# Side-chain changes in a minibinder against 7,8-dihydroneopterin aldolase

The target is 7,8-dihydroneopterin aldolase from a Xanthomonadales bacterium: MDTIFIRGYKIDAIIGIYSHEKKNKQPLIFNIEISYDTTQACDSDSIEHTVDYHQICNEIYDYVSQSSFNLIEALANKVAQMILAHTIVKEVVIEILKPNALENADTAGIKIARKQNSRY

The starting design is a 90-residue minibinder: MSAKEVLRELAERYKEVIEAMFLVDNIAFIRGFAKDEEEAKEKLKEVLEMKDFVERNGYEARLRIYFSPKGIYLSVQAIFPKEEAEKILQ

Co-folded model of the target and the binder:
């Protein structure tokens, strides 16, 4: 099982509990790792057997840019659900960075991992 | 119709067009796929019918068309009131 990654994917969004955060979008930075079985893609050199990370990013951008979450944890969980709706995906790791969150830090953020439900 | 009934009817009526259907929070994503522009033109009528069906039942719907190297995605996003969306998961 191999991993495709997307690093530094920038989306401006409403996030946080403070009134100024609810009035203004702030930059969020997404680092995404998508793990899937690459055997068929590698054997065929065919896009039919790969994860469509371009489409995943399209869906995430539209959702996140229009969203208004209080907690970065909740946002990350919903984005993971969106990625796992692509059934080829076995596992996703999502890191969301909120670079303007702390005065004396470069960034704060959340990192989560979610697996495709393979149990019945 | 309720949100749950709307999604059930869409899944039943348009199963040949729908590539995936899933709920995130209060937004249902009803995604169709076409390998090229000709197939997208053929499917667009049914995708617009899905959007119209959602709207006729009193819910907001948005059309999104996405292009990727793999093909063209035709997505309807049905936005439900949060209370109705919670009932879908029951």
């Amino acid at each position: 099982m191999d991993t495709i990654f997307i690093r530094g994917y920038k989306i401006d969004a409403i996030i946080g509990i403070y009134s100024h955060e609810k009035k203004n979008k702030q930059p969020l930075i997404f680092n995404i790792e998508i793990s899937y079985d690459t055997t068929q893609a590698c054997d065929s050199d065919s896009i039919e057997h790969t994860v469509d990370y371009h489409q995943i990013c399209n869906e995430i951008y539209d959702y996140v840019s229009q969203s208004s979450f209080n907690l970065i944890e909740a946002l990350a969980n919903k984005v993971a659900q969106m990625i796992l709706a692509h059934t080829i995906v076995k596992e996703v790791v999502i890191e969301i960075l909120k670079p303007n969150a702390l005065e004396n830090a470069d960034t704060a953020g959340i990192k989560i991992a979610r697996k495709q439900n393979s149990r019945y | 119709m309720s949100a749950k009934e709307v999604l059930r009817e869409l899944a039943e009526r348009y199963k040949e067009v729908i590539e995936a259907m899933f709920l995130v929070d209060n937004i249902a994503f009803i995604r169709g796929f076409a390998k090229d522009e000709e197939e997208a033109k053929e499917k667009l009528k049914e995708v617009l019918e899905m959007k119209d069906f959602v709207e006729r039942n009193g819910y907001e719907a948005r059309l999104r068309i996405y292009f990727s190297p793999k093909g063209i995605y035709l997505s309807v996003q049905a936005i439900f009131p949060k209370e109705e969306a919670e009932k879908i998961l029951q």

The site on the target is largely helical. It runs from a loop bearing I47, E48, T50 and D52, through a helical stretch from Y53 to Q66, to K78, Q81, M82, A85 and the adjoining loop residue H86. The binder faces it with four strands and their loops. All structures and binding outcomes here are computed; none is measured. Each mutant is built from, and compared with, the best design so far.

## R31Q

Binder R31, on strand 2, packs against target E59 and forms a salt bridge with it. Changing it to glutamine is predicted to be deleterious. Q31 still hydrogen-bonds to E59, but a neutral amide probably cannot replace the attraction between opposite charges.

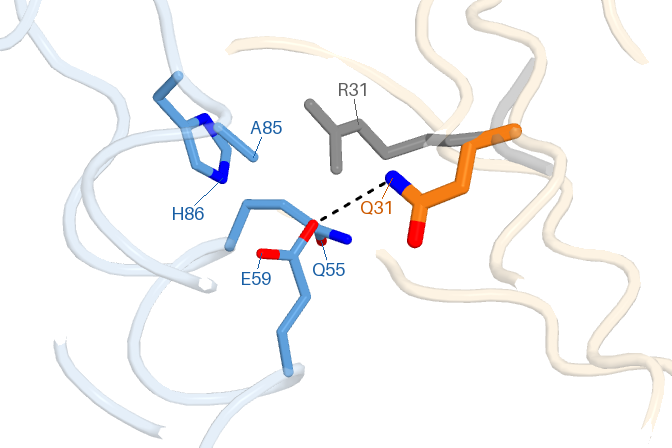
R31Q near target Q55, E59, A85 and H86, with the old side chain gray, the new one orange and target residues blue. Only one of the repeated predictions is pictured each time, with dashes for its possible hydrogen bonds; the discussion ignores those that don't recur across predictions.

## D25Y

The binder's loop residue D25 only grazes target Y63 and K78. With tyrosine here, computed binding goes down. The ring packs on K78 and some contacts form elsewhere, but binder V24 loses its packing on target Y63, and binder R31 on target E59. The bulkier residue may unsettle its neighbours.

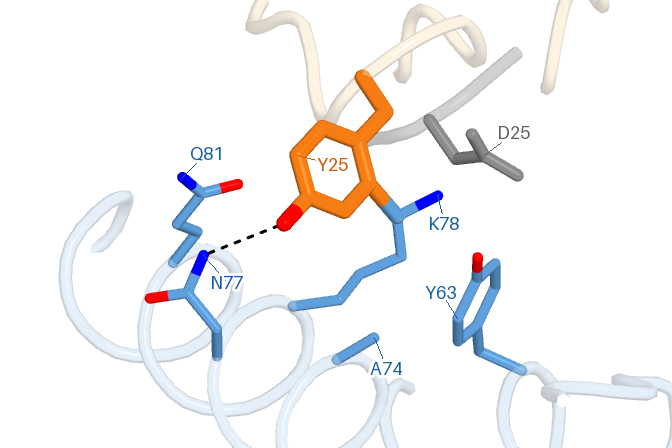
D25Y with target Y63, K78 and Q81.

## Y73K

On strand 4, binder Y73 hydrogen-bonds to target D52 and rests against D52 and Q55. The lysine mutant comes out far behind in the prediction and cannot be placed reliably on the target. A positive charge might seem to suit D52, but the ring's shape apparently matters more.

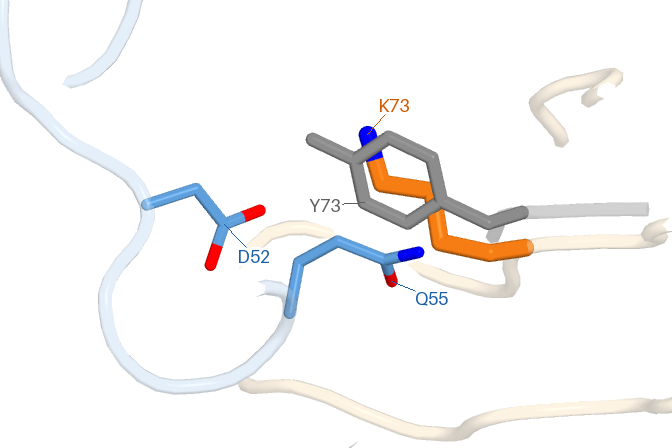
Y73K beside target D52 and Q55.

## F29W

Binder F29, on strand 2, lies against target M82. Tryptophan is predicted to be beneficial, and this change is carried forward. The larger ring keeps M82 and also reaches target E59 and Y63, plausibly covering the surface between the helices more fully. Binder R31 trades its packing on E59 for packing and a hydrogen bond with target H86, while keeping its salt bridge. Binder Q77 gains a hydrogen bond to target D62, and binder I27 leaves Y63.

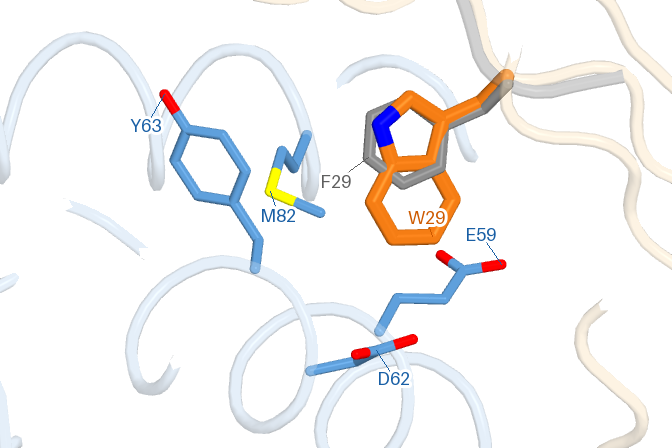
F29W among target E59, D62, Y63 and M82.

## R64T/K70D

Binder R64, on strand 3, forms a salt bridge with target D62. Binder K70, in a loop, packs on target I47, E48 and D52 and hydrogen-bonds to the backbone of T50. Computed binding falls sharply for the double mutant, leaving no dependable pose. Both changes remove positive charge near acidic residues, and D70 may add repulsion.

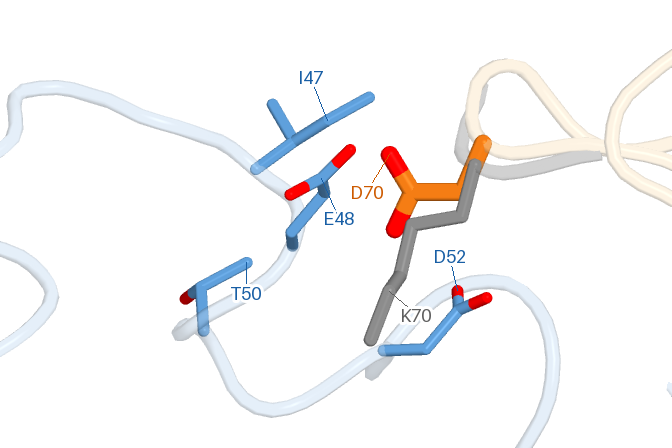
K70D near target I47, E48, T50 and D52, with the mutant laid onto the earlier design's pose.

## F22W/S68Q

Binder F22, on strand 1, touches target M82 and A85, while binder S68, on strand 3, hydrogen-bonds to target D52. Together the changes are predicted to be strongly deleterious, and the binder's position becomes uncertain. Either larger side chain could crowd the interface.

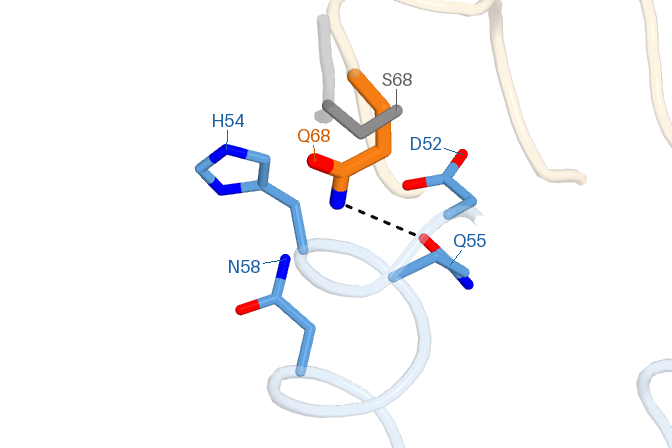
S68Q with target D52, H54, Q55 and N58.

## R31F/R56E

Binder R31 now links target E59 and H86, whereas binder R56, on helix 2, has no lasting target contact. This mutant comes out behind in the prediction. F31 packs on E59 without the salt bridge or H86 contacts, and E56 stays out of the interface. Losing R31 is the likelier cause, though R56E is not tested alone.

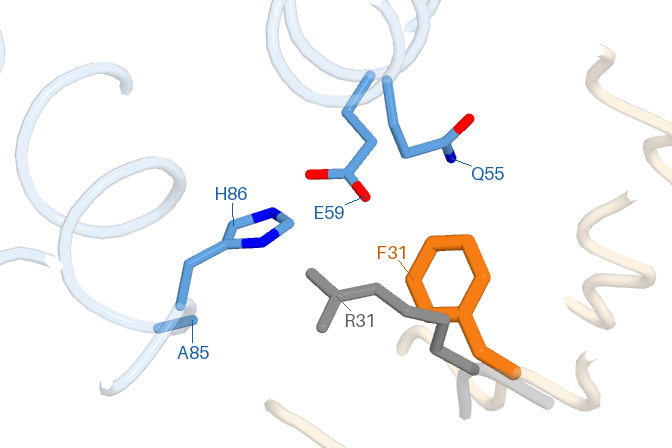
R31F near target Q55, E59, A85 and H86.

## R31Y/R62Q

Here the change at binder R31, partner of target E59 and H86, accompanies one at binder R62, which hydrogen-bonds from strand 3 to target Q66. Computed binding goes down steeply. Y31 scarcely reaches E59, Q62 makes no steady contact, and binder Q77 loses its bond to target D62. These polar losses probably add up.

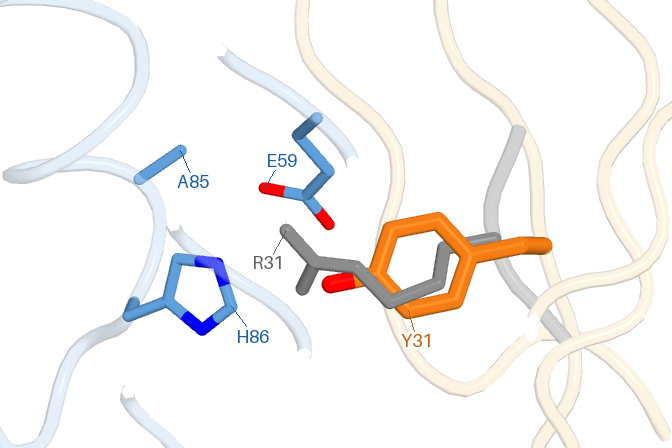
R31Y beside target E59, A85 and H86.

## Y66L/Y73F

Binder Y66, on strand 3, packs on target Q55, N58 and D62 and hydrogen-bonds to D62; binder Y73 engages target D52 and Q55. Replacing both is predicted to be highly deleterious. L66 retains only N58, F73 only Q55, and binder R31 loses target H86. Reduced packing and the missing hydroxyls could both contribute, despite a few new contacts elsewhere.

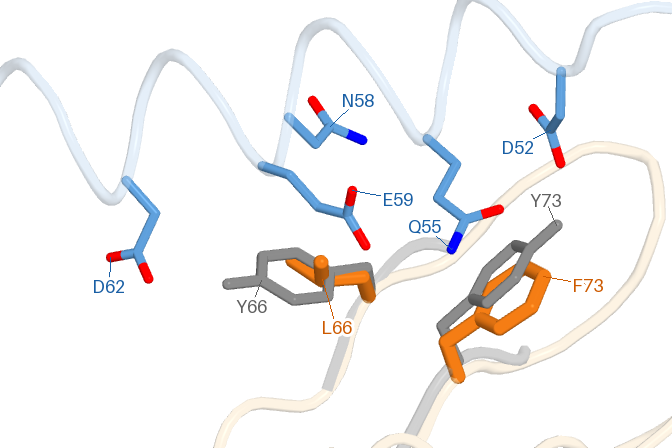
Y66L and Y73F with target D52, Q55, N58, E59 and D62.

## R64N/K70D

This mutant replaces binder R64, the salt-bridge partner of target D62, and binder K70, which lies along the target's I47–D52 loop. It comes out far behind in the prediction, with no trustworthy placement. Lost charge complementarity is again plausible, but because K70D accompanies both changes at position 64, their effects cannot be separated.

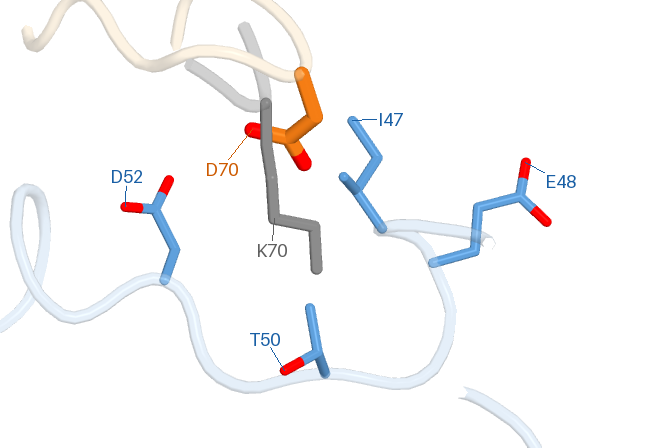
K70D against target I47, E48, T50 and D52.

## Y73H/Q77S

Both changes fall on strand 4, where binder Y73 contacts target D52 and Q55 and binder Q77 hydrogen-bonds to target D62. The pair is predicted to be deleterious. H73 hydrogen-bonds to D52 and Q55 but no longer packs on D52, and S77 appears too short to reach D62. Histidine may preserve part of tyrosine's role as a polar ring.

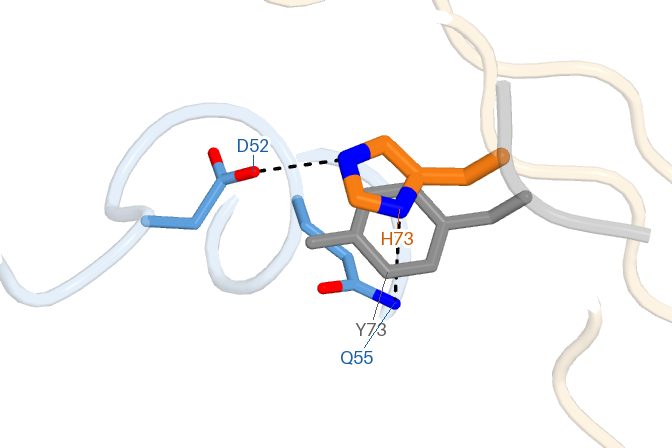
Y73H next to target D52 and Q55.

## Y66M/P69Y

Binder Y66 spans target Q55, N58 and D62, and the binder's loop residue P69 rests on target H54. With methionine and tyrosine in their places, computed binding goes up, and this becomes the best design so far.

M66 gives up the hydrogen bond to D62 but keeps the packing and extends it to target E59. Y69 packs on target Y53 and H54, and its backbone hydrogen-bonds to H54. Binder R31, R64 and S68 gain packing on target E59, D62 and Q55 respectively, although binder W29 loses target Y63. A flexible chain at 66 and a broader ring at 69 may fit the surface more closely, but neither change can be credited alone.

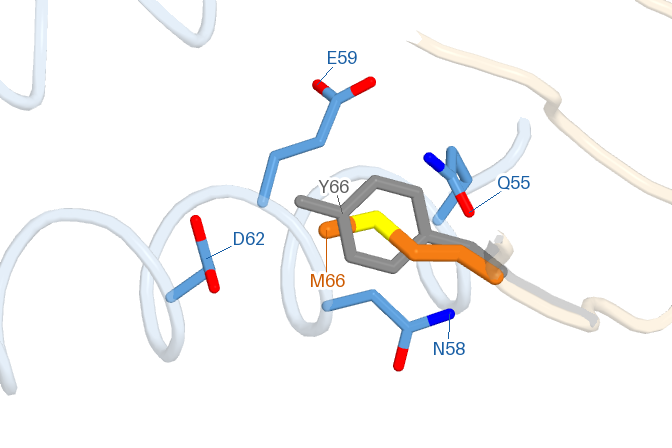
Y66M among target Q55, N58, E59 and D62.

## F22S/R31E

Binder F22 packs on target A85, and binder R31 engages target E59 and H86. This combination is predicted to be severely deleterious, and no convincing complex emerges. Serine removes a hydrophobic ring, while glutamate probably turns attraction to E59 into repulsion.

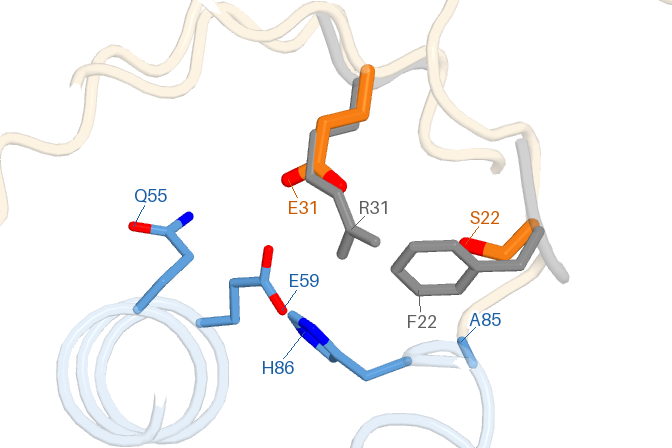
R31E and F22S near target Q55, E59, A85 and H86, with the mutant laid onto the earlier design's pose.

## W29A/Y69V

Binder W29 covers target E59 and M82, and binder Y69 covers target Y53 and H54. Shrinking both sends computed binding far down and leaves the pose unresolved. The likely cost is lost packing at well-separated parts of the site.

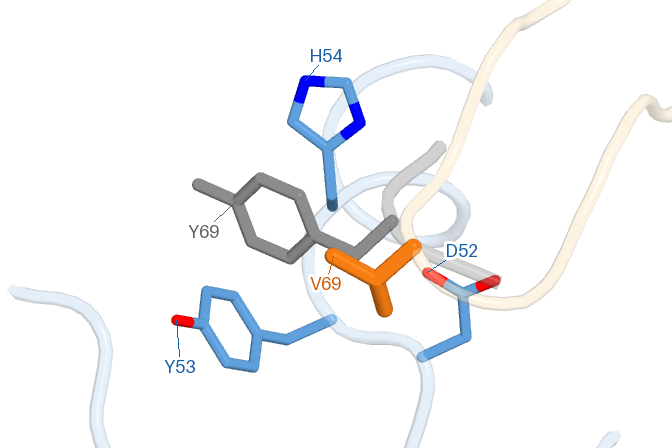
Y69V beside target D52, Y53 and H54.

## R31Y

Tyrosine now replaces binder R31, still paired with target E59 and H86, as a single change. The mutant comes out behind in the prediction. Y31 only brushes E59, and binder R64 loses its packing on target D62 as binder W29 gains it. A neutral ring seems a poor substitute for the long, charged side chain.

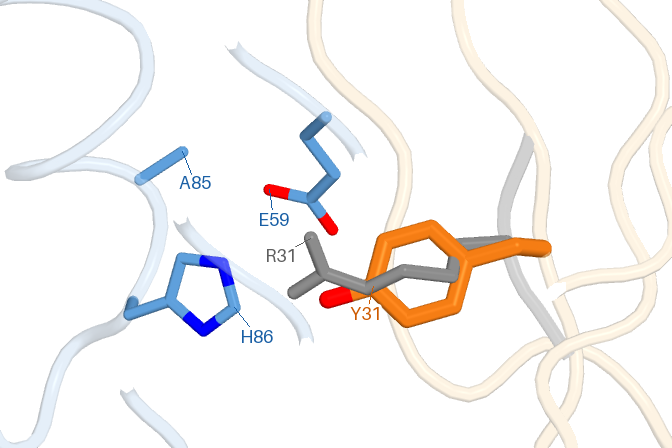
R31Y with target E59, A85 and H86.

## Y69K/Y73Q

Binder Y69 lies on target Y53 and H54, and binder Y73 on target D52 and Q55. Exchanging them for flexible polar residues is predicted to be strongly deleterious. The model finds no reliable arrangement, which suggests that this end of the site depends on one or both rings.

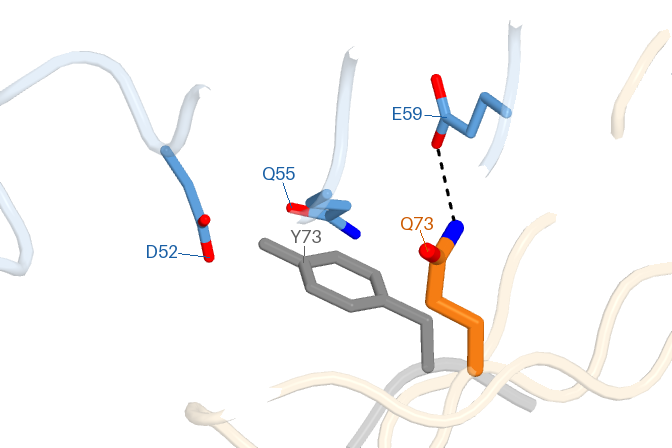
Y73Q near target D52, Q55 and E59.

## R31P

Proline takes the place of binder R31, the strand residue bridging target E59 and H86. Computed binding goes down. P31 makes no persistent target contact, and added packing by binder W29 and Y69 does not compensate. Proline lacks arginine's charge and reach, and may also disturb the strand.

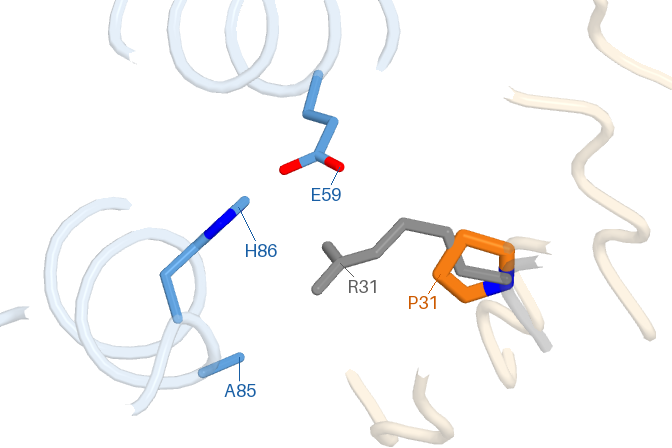
R31P beside target E59, A85 and H86.

## What the target wants from a binder

The best design overall carries F29W/Y66M/P69Y and comes out far ahead of the start in the prediction, with a confidently modelled interface: MSAKEVLRELAERYKEVIEAMFLVDNIAWIRGFAKDEEEAKEKLKEVLEMKDFVERNGYEARLRIMFSYKGIYLSVQAIFPKEEAEKILQ

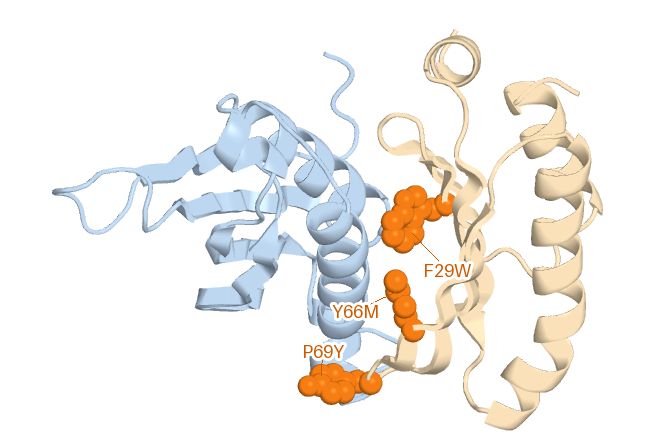
The final complex, with the target pale blue, the binder pale orange and the side chains that differ from the start as orange spheres.

The predictions favor broad packing combined with positive charge opposite the target's acidic residues. Binder F22, V24 and W29 supply hydrophobic side chains for the patch formed by target Y63, K78, M82 and A85, with tryptophan preferred to phenylalanine at 29. Binder M66 and Y69, favored as a pair, cover the target helix from Y53 to D62.

Binder position 31 is best served by arginine, facing target E59 and H86; every mutant replacing it falls behind. Binder 73 favors tyrosine, which both packs on and hydrogen-bonds to target D52. With evidence only from double mutants, the predictions also favor keeping binder R64 and Q77 opposite target D62, a small S68 beside target D52, and K70 along the acidic loop.

The changes to avoid, by these predictions, are acidic residues at binder 31 or 70, tyrosine at 25, and small or flexible replacements for the rings at 22, 29, 69 and 73, although several of these are tested only in combination.